Researcher: The target is the sigma 54 modulation protein/S30EA ribosomal protein from Spirochaetales: MTKNVSAVGFDFEKKQSDMIETKLKRIAYAEDLIVDFTMRVKYDKEYSFDATFNFRWGTQGHVTSRDYSFDAGLNKLMDTLDTKIKKEKDKIQDHTK

The starting binder is a nanobody: QWQLVESGGGLVQAGGSLRLSCTASGRVSGIFLMGWYRQTAGNEREWVAYIYSNGLIAYADSVKGRFTISRDNAKNTVYLQMNSLKPEDTAVYYCAAEVIVGKTSFFPNLYESWGQGTPVTVSS

Co-folded model of the target and the binder:
């Protein structure tokens, strides 16, 4: 999996960067499923998280979240992302037998 | 040193089509993504569609199946083909580009730049 995580129009604080690195471990199980993963974070009164990714089998995914708290917004994104990945993986596994 | 130049807005009847274009002119490098936002009076800008340098595309749910984003890399130009237009698509449409600026300690930073906006009016 190739990962890109970027701040748009601001710099991540050290604690924010550390949170991102830690929370991305929640999708480590998908390392062999996802080819490219791109997350962008914006701040305008609240944080907006936008993740776009493609699976090895060609399907693309897109998830977003917003929150005034960086931690809460990132958690929401990771929860939505985990659900989306598992749903798409289940679709592929239903065809293998 | 560089700018986004938009075109293609106008007045169209519901059910009609418009094609917006946006060109990154001047000296620009490191474009990470280009895309479109739209804005109605009194509201925040709403994203519409993005196309990433790696070829990934994302659409807002409200436009999926009706709008198509594409890019001509040779011209640094993105297009938004808007079909089956509805009165609720009435807005000022802005082109945006996010470019890579400097190295950070952990992650590359992006700088977002905007076009002037092109008005689209969809009459019923």
């Amino acid at each position: 999996m190739t990962k890109n995580v970027s701040a748009v129009g601001f710099d991540f604080e050290k604690k924010q960067s550390d949170m991102i690195e830690t929370k991305l471990k929640r999708i480590a199980y998908a390392e062999d499923l996802i080819v490219d993963f791109t997350m962008r974070v914006k701040y305008d009164k609240e944080y907006s998280f936008d993740a776009t990714f493609n699976f090895r089998w060609g399907t693309q995914g897109h998830v977003t979240s917003r929150d005034y708290s960086f931690d809460a917004g990132l958690n929401k994104l990771m929860d939505t992302l985990d659900t989306k990945i598992k749903k798409e993986k289940d679709k592929i596994q239903d065809h293998t037998k | 040193q560089w700018q986004l130049v938009e075109s293609g807005g106008g007045l169209v009847q519901a059910g009609g089509s418009l094609r917006l274009s946006c060109t990154a002119s001047g000296r620009v490098s490191g474009i990470f993504l280009m895309g479109w936002y739209r804005q109605t009076a009194g509201n925040e800008r709403e994203w519409v569609a993005y196309i990433y340098s790696n070829g990934l595309i994302a659409y807002a749910d409200s436009v999926k199946g009706r709008f198509t984003i594409s890019r001509d890399n040779a011209k640094n130009t993105v297009y938004l083909q808007m079909n089956s237009l509805k009165p609720e698509d009435t807005a000022v449409y802005y082109c945006a580009a996010e470019v890579i600026v400097g190295k950070t300690s952990f992650f590359p930073n992006l700088y977002e730049s905007w076009g002037q906006g092109t008005p689209v009016t969809v009459s019923s």

How does it sit?

Modeller: Every structure and outcome here is a computed prediction, untested by experiment. Numbering runs sequentially along each chain, without an antibody scheme.

The nanobody lies across the target's sheet. Binder F32, L33, Y50 and Y52 gather around target R40, while binder E98 forms salt bridges with target R40 and K42. CDR2 reaches target Q60 and H62. CDR3 hydrogen-bonds along target S6 to G9, and its F107 sits between that strand and a helix.

Researcher: I'm worried L33I might wreck binding. Should I be?

Modeller: Yes, binding is predicted to worsen. Both side chains rest against target R40 from CDR1. Elsewhere, binder A58 gains a backbone hydrogen bond to target Q60, and binder P108 shifts its bond from target S6 to A7. These contacts don't explain the decline. The start remains the working design, which only an improvement replaces.

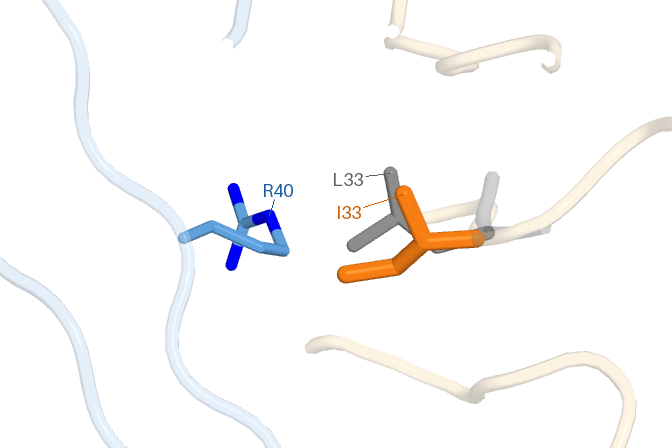
L33I beside target R40, with the old side chain gray, the new one orange and the target blue. Throughout, dashed lines are the polar contacts of just the one model drawn; the text follows the consensus of the predictions, so the two can differ.

Researcher: Tell me plainly whether F32L+Y52D+E98L helps or harms binding.

Modeller: It harms predicted binding badly, leaving no reliable pose. Binder F32 and Y52 cover target T38 and R40, and binder E98 pairs with target R40 and K42. Two rings and those salt bridges go together, so this round can't apportion blame.

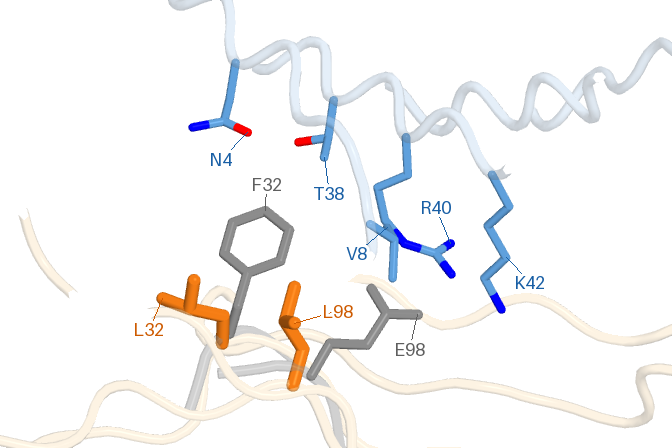
E98L and F32L overlaid on the earlier pose, near target T38, R40 and K42.

Researcher: Does Y50W+A58H+F106D strengthen or weaken the complex?

Modeller: It weakens the modelled complex. Binder W50 still lies against target R40 but lacks tyrosine's hydrogen bond, and binder H58 meets target T52 and Q60 instead of H62. In CDR3, a ring against target S17 becomes an acid near target D18 and E21. Repulsion may contribute, though no swap is isolated.

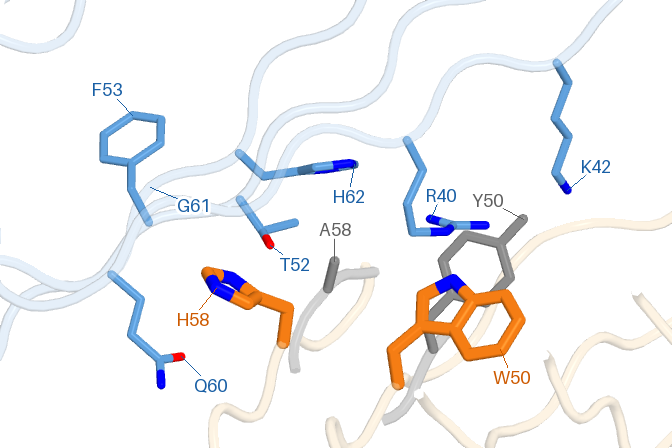
A58H and Y50W with target R40, T52, Q60 and H62.

Researcher: If we introduce E98V, should we expect improvement?

Modeller: No, expect a steep decline, with no dependable placement of the binder. This CDR3 glutamate touches target V8 and bridges to target R40 and K42. Valine is shorter and uncharged, which suggests that the basic pair needs an acidic partner.

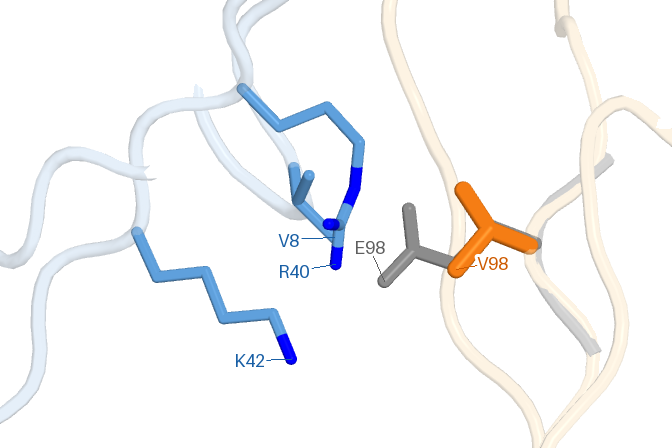
E98V overlaid on the earlier pose, with target V8, R40 and K42.

Researcher: Quick question: does F106T make it bind better?

Modeller: Yes, predicted binding goes up. The CDR3 phenylalanine leans on target S17, whereas threonine only grazes target S17 and E21. Binder P108 also trades its bond to target S6 for a backbone pairing with A7, though that shift accompanies L33I too. A small, neutral, polar residue may suit this acidic helix surface. F106T joins the working design.

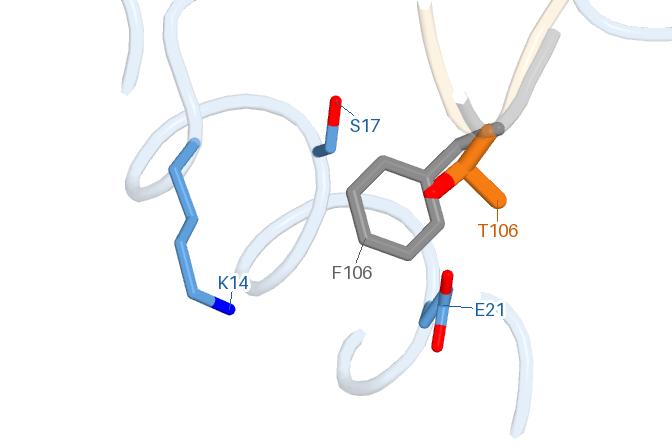
F106T with target K14, S17 and E21.

Researcher: Say we engineer in F32Y+I57H+K103R. Gain, loss or no real change?

Modeller: A predicted gain. In CDR2, H57 keeps the backbone bond to target Q60 and adds packing and another hydrogen bond, plausibly because histidine offers polar atoms that isoleucine lacks. Binder Y32 only brushes target N4, S6 and T38, and binder position 103 has no steady contact either way. Binder Y50 moves toward target D50 and T52, giving up its bond to target R40, and framework E44 loses its salt bridge to target R66. All three swaps carry forward, their contributions unresolved.

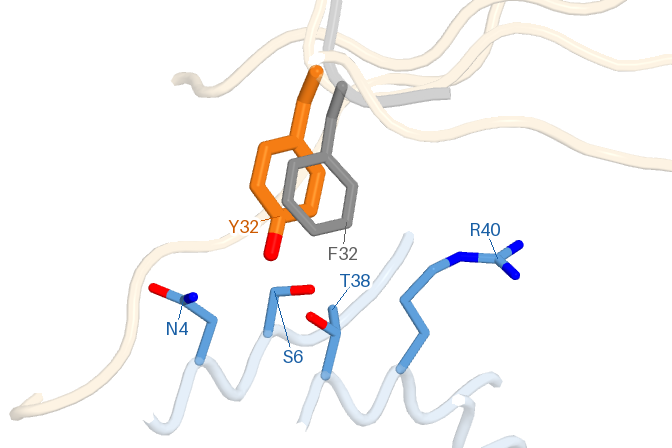
F32Y with target N4, S6, T38 and R40.

Researcher: Should I worry that Y32F+L33A+A58N might spoil binding?

Modeller: Yes, binding is predicted to worsen sharply. Binder F32 regains packing against target T38 and R40, and binder N58 adds a hydrogen bond to target T52. But the short A33 no longer reaches target R40, and binder Y50 loses its bonds to target D50 and T52. Those losses may outweigh the new contacts.

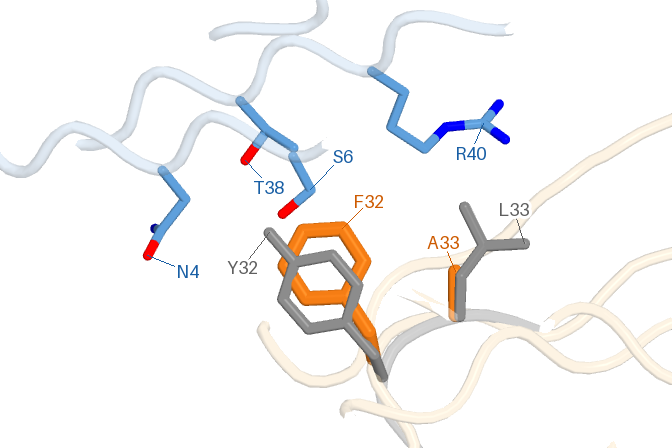
Y32F and L33A with target N4, S6, T38 and R40.

Researcher: Plainly, does P108F help or harm?

Modeller: It harms greatly in the prediction, and no trustworthy pose emerges. Binder P108 pairs backbone to backbone with target A7. Proline's rigid ring may hold CDR3 in the shape that pairing needs, or phenylalanine may simply be too bulky.

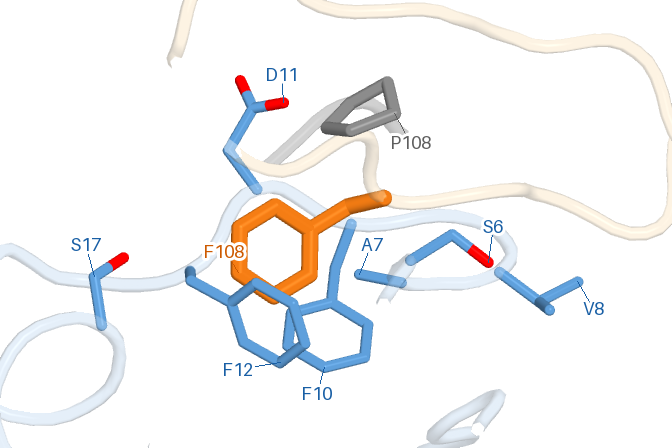
P108F overlaid on the earlier pose, near target S6, A7, V8 and F12.

Researcher: Is the complex stronger or weaker with H57T+S105R+P108Y?

Modeller: Much weaker, as modelled, with the binder's position uncertain. The swaps replace the histidine on target Q60, a CDR3 serine skimming target F12 and S17, and the proline at target A7. Losing proline is a likely cause, given the previous round, but the others may contribute.

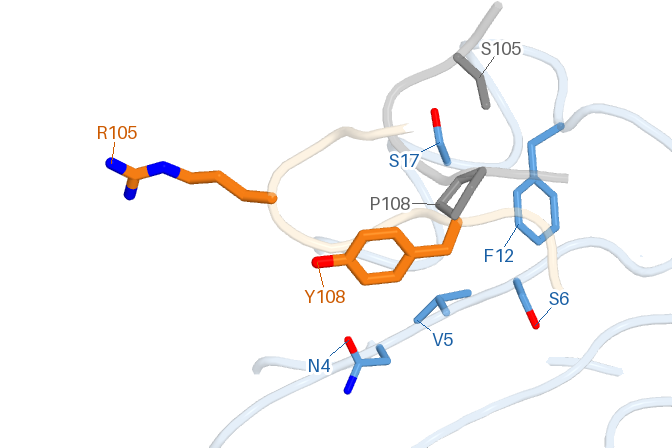
P108Y and S105R with target V5, S6, F12 and S17.

Researcher: Should we expect E98P+F107T+L110Q to improve the binder?

Modeller: No, expect a large decline and no settled pose. Besides removing the acid facing target R40, this makes two hydrophobic CDR3 residues polar. Binder F107 nestles among target V5, F12 and I20, and binder L110 lies on target S6, V8 and R40. Any of the three losses could matter.

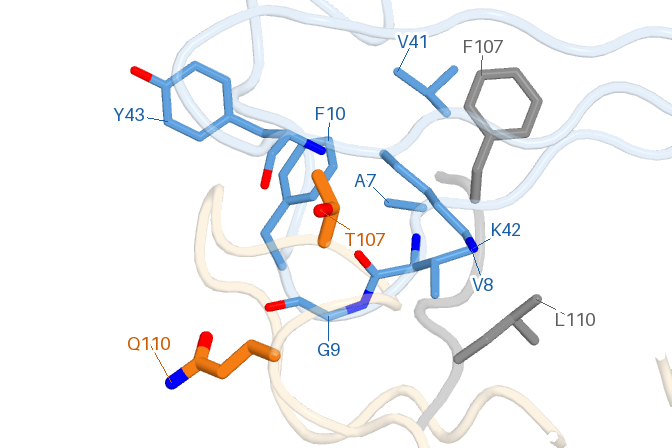
F107T and L110Q overlaid on the earlier pose, near target A7, V8, G9 and F10.

Researcher: Does P108M make it bind better?

Modeller: No, it is predicted to bind far worse, without a credible docking. Flexible methionine fares like the aromatic replacements, suggesting that the backbone bond to target A7 benefits from proline's compact, constrained shape.

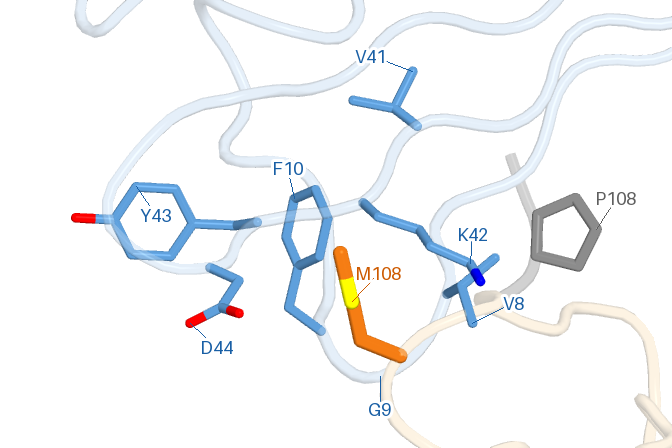
P108M overlaid on the earlier pose, near target V8, G9, F10 and K42.

Researcher: Say we introduce A58G. Gain, loss or no real change?

Modeller: A large predicted loss. The CDR2 alanine's methyl group rests on target H62, while glycine merely grazes target Q60. Binder L56 loses target F53, and binder H57 loses its packing and extra hydrogen bond with target Q60. Removing the methyl and freeing the backbone probably loosens this stretch.

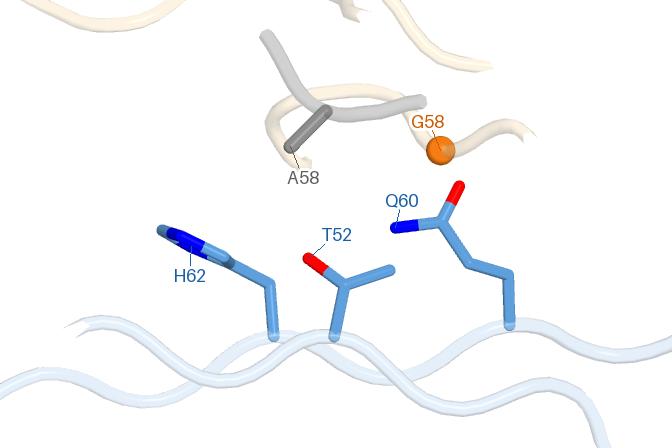
A58G with target T52, Q60 and H62.

Researcher: I'm worried about H57Y+L110F+E112L. Should I be?

Modeller: Yes, computed binding falls steeply, and the pose is too uncertain to read. Larger rings replace the histidine at target Q60 and the leucine whose backbone pairs with target A7 and G9. Binder E112's salt bridge to target K42 also becomes impossible. Crowding and lost charge are both plausible causes.

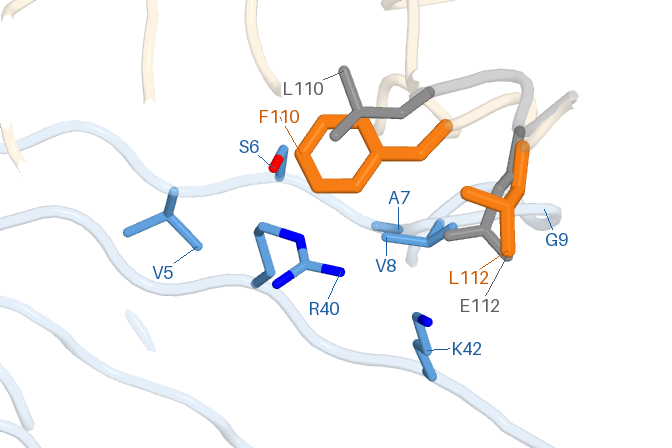
L110F and E112L overlaid on the earlier pose, with target A7, V8, G9, R40 and K42.

Researcher: Tell me whether S53N+G102S+N109K helps or harms.

Modeller: It helps predicted binding. Binder N109 touches target A7 and hydrogen-bonds to target D11. Lysine instead lies along target G9 and F10 and forms a salt bridge with D11. Binder positions 53 and 102 make no lasting contact before or after, so the charge pair is the likeliest explanation, although it isn't isolated. All three enter the working design.

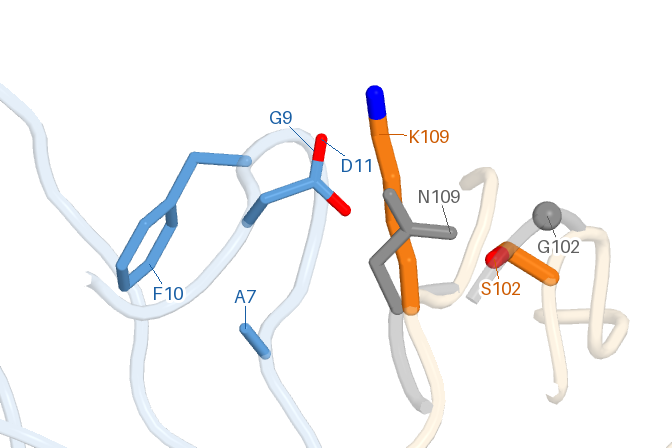
N109K and G102S with target A7, G9, F10 and D11.

Researcher: Does G55L strengthen or weaken the complex?

Modeller: It weakens the predicted complex greatly. This CDR2 glycine hardly meets target Q60, and leucine only skims target N54 and Q60. Farther off, binder L110 loses target R40, while binder K109 gains packing against target D11. The contacts explain little; perhaps the loop needs a backbone shape that favors glycine.

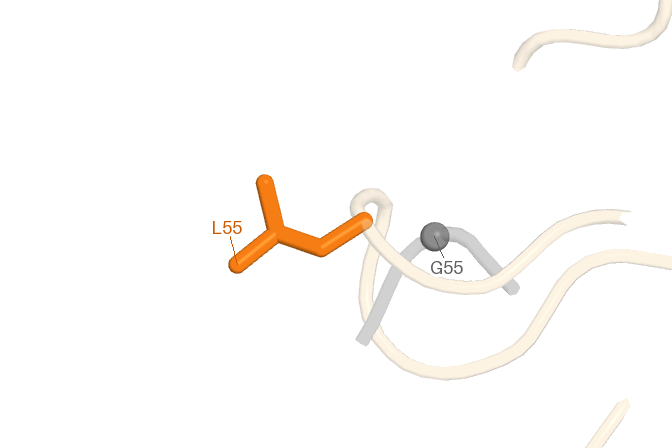
G55L, with no target residue close enough to be drawn.

Researcher: If we introduce Y50L, should the binder improve?

Modeller: No, expect a decline. The CDR2 tyrosine packs against and hydrogen-bonds to target D50 and T52. Leucine has no hydroxyl and makes only glancing contacts, and binder H57 also drops a hydrogen bond to target Q60. This polar patch seems to prefer tyrosine's reach and bonding tip.

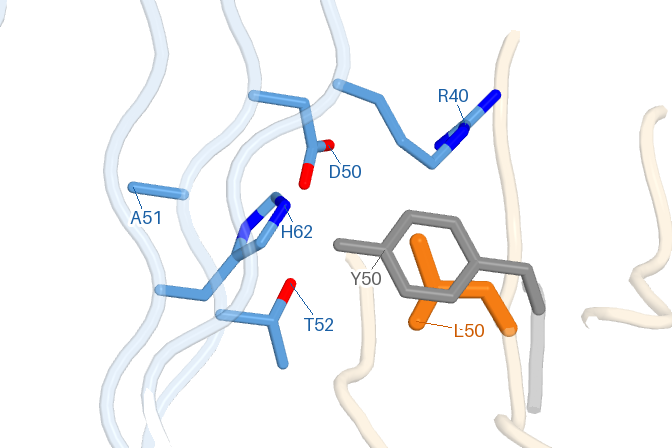
Y50L with target R40, D50, T52 and H62.

Researcher: Quick question: does H57Q+A58R+E112S improve binding?

Modeller: No, modelled binding is far worse. Binder R58 gains a hydrogen bond to target H62, but binder Q57 scarcely reaches target Q60, and binder S112 cannot form the salt bridge to target K42. Framework Y37 and W47 also lose their respective contacts with target K42 and H62. The new contacts apparently can't compensate.

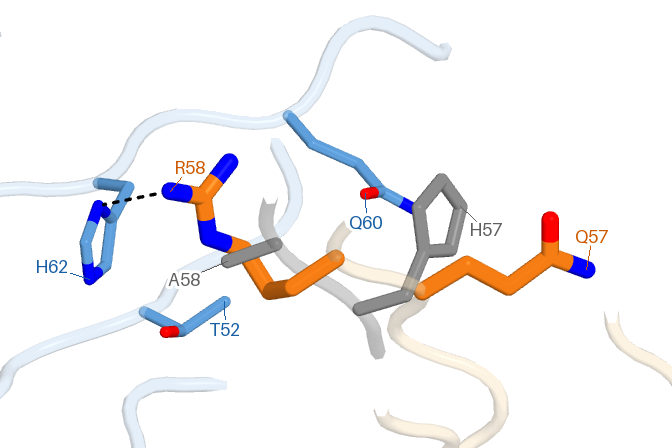
A58R and H57Q with target T52, Q60 and H62.

Researcher: Which design is best overall?

Modeller: The one carrying F32Y+S53N+I57H+G102S+K103R+F106T+N109K. It is predicted to be far better than the start, with a confidently modelled interface. Its sequence is: QWQLVESGGGLVQAGGSLRLSCTASGRVSGIYLMGWYRQTAGNEREWVAYIYNNGLHAYADSVKGRFTISRDNAKNTVYLQMNSLKPEDTAVYYCAAEVIVSRTSTFPKLYESWGQGTPVTVSS

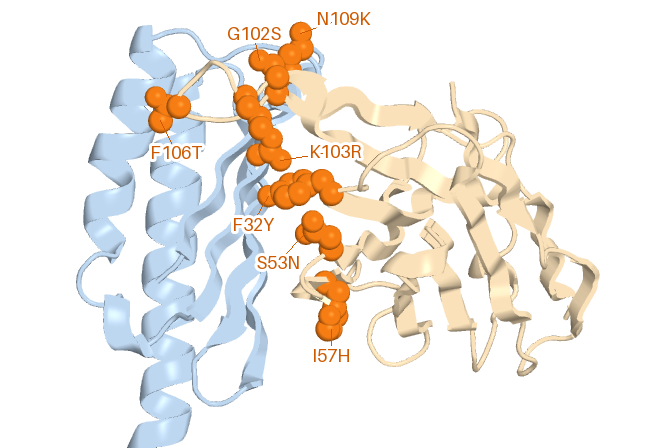
The whole final complex, with the target pale blue, the binder pale orange and side chains that differ from the start as orange spheres.

Researcher: What does this target want from a binder?

Modeller: The predictions favor matched charges: an acid at binder 98 for target R40 and K42, probably another at 112 for target K42, and a lysine at 109 for target D11. Along the target's first strand and helix, they favor proline at binder 108 and a small, neutral threonine at 106. Hydrophobic binder F107 and L110 supply the packing there, though their evidence comes from combined swaps.

Across the sheet, they favor binder L33 and Y52 against target R40, and binder Y50 bonding to target D50 and T52. CDR2 does best with glycine at 55, histidine at 57 facing target Q60, and alanine at 58 against target H62. Binder Y37, W47 and L56 also make contacts but are never varied.

They argue against removing the binder's acid at 98, replacing its P108, enlarging G55, trimming A58 or putting aliphatic leucine at 50. Even isoleucine at binder 33 is disfavored, and an acid at 106 risks repulsion from the target's helix.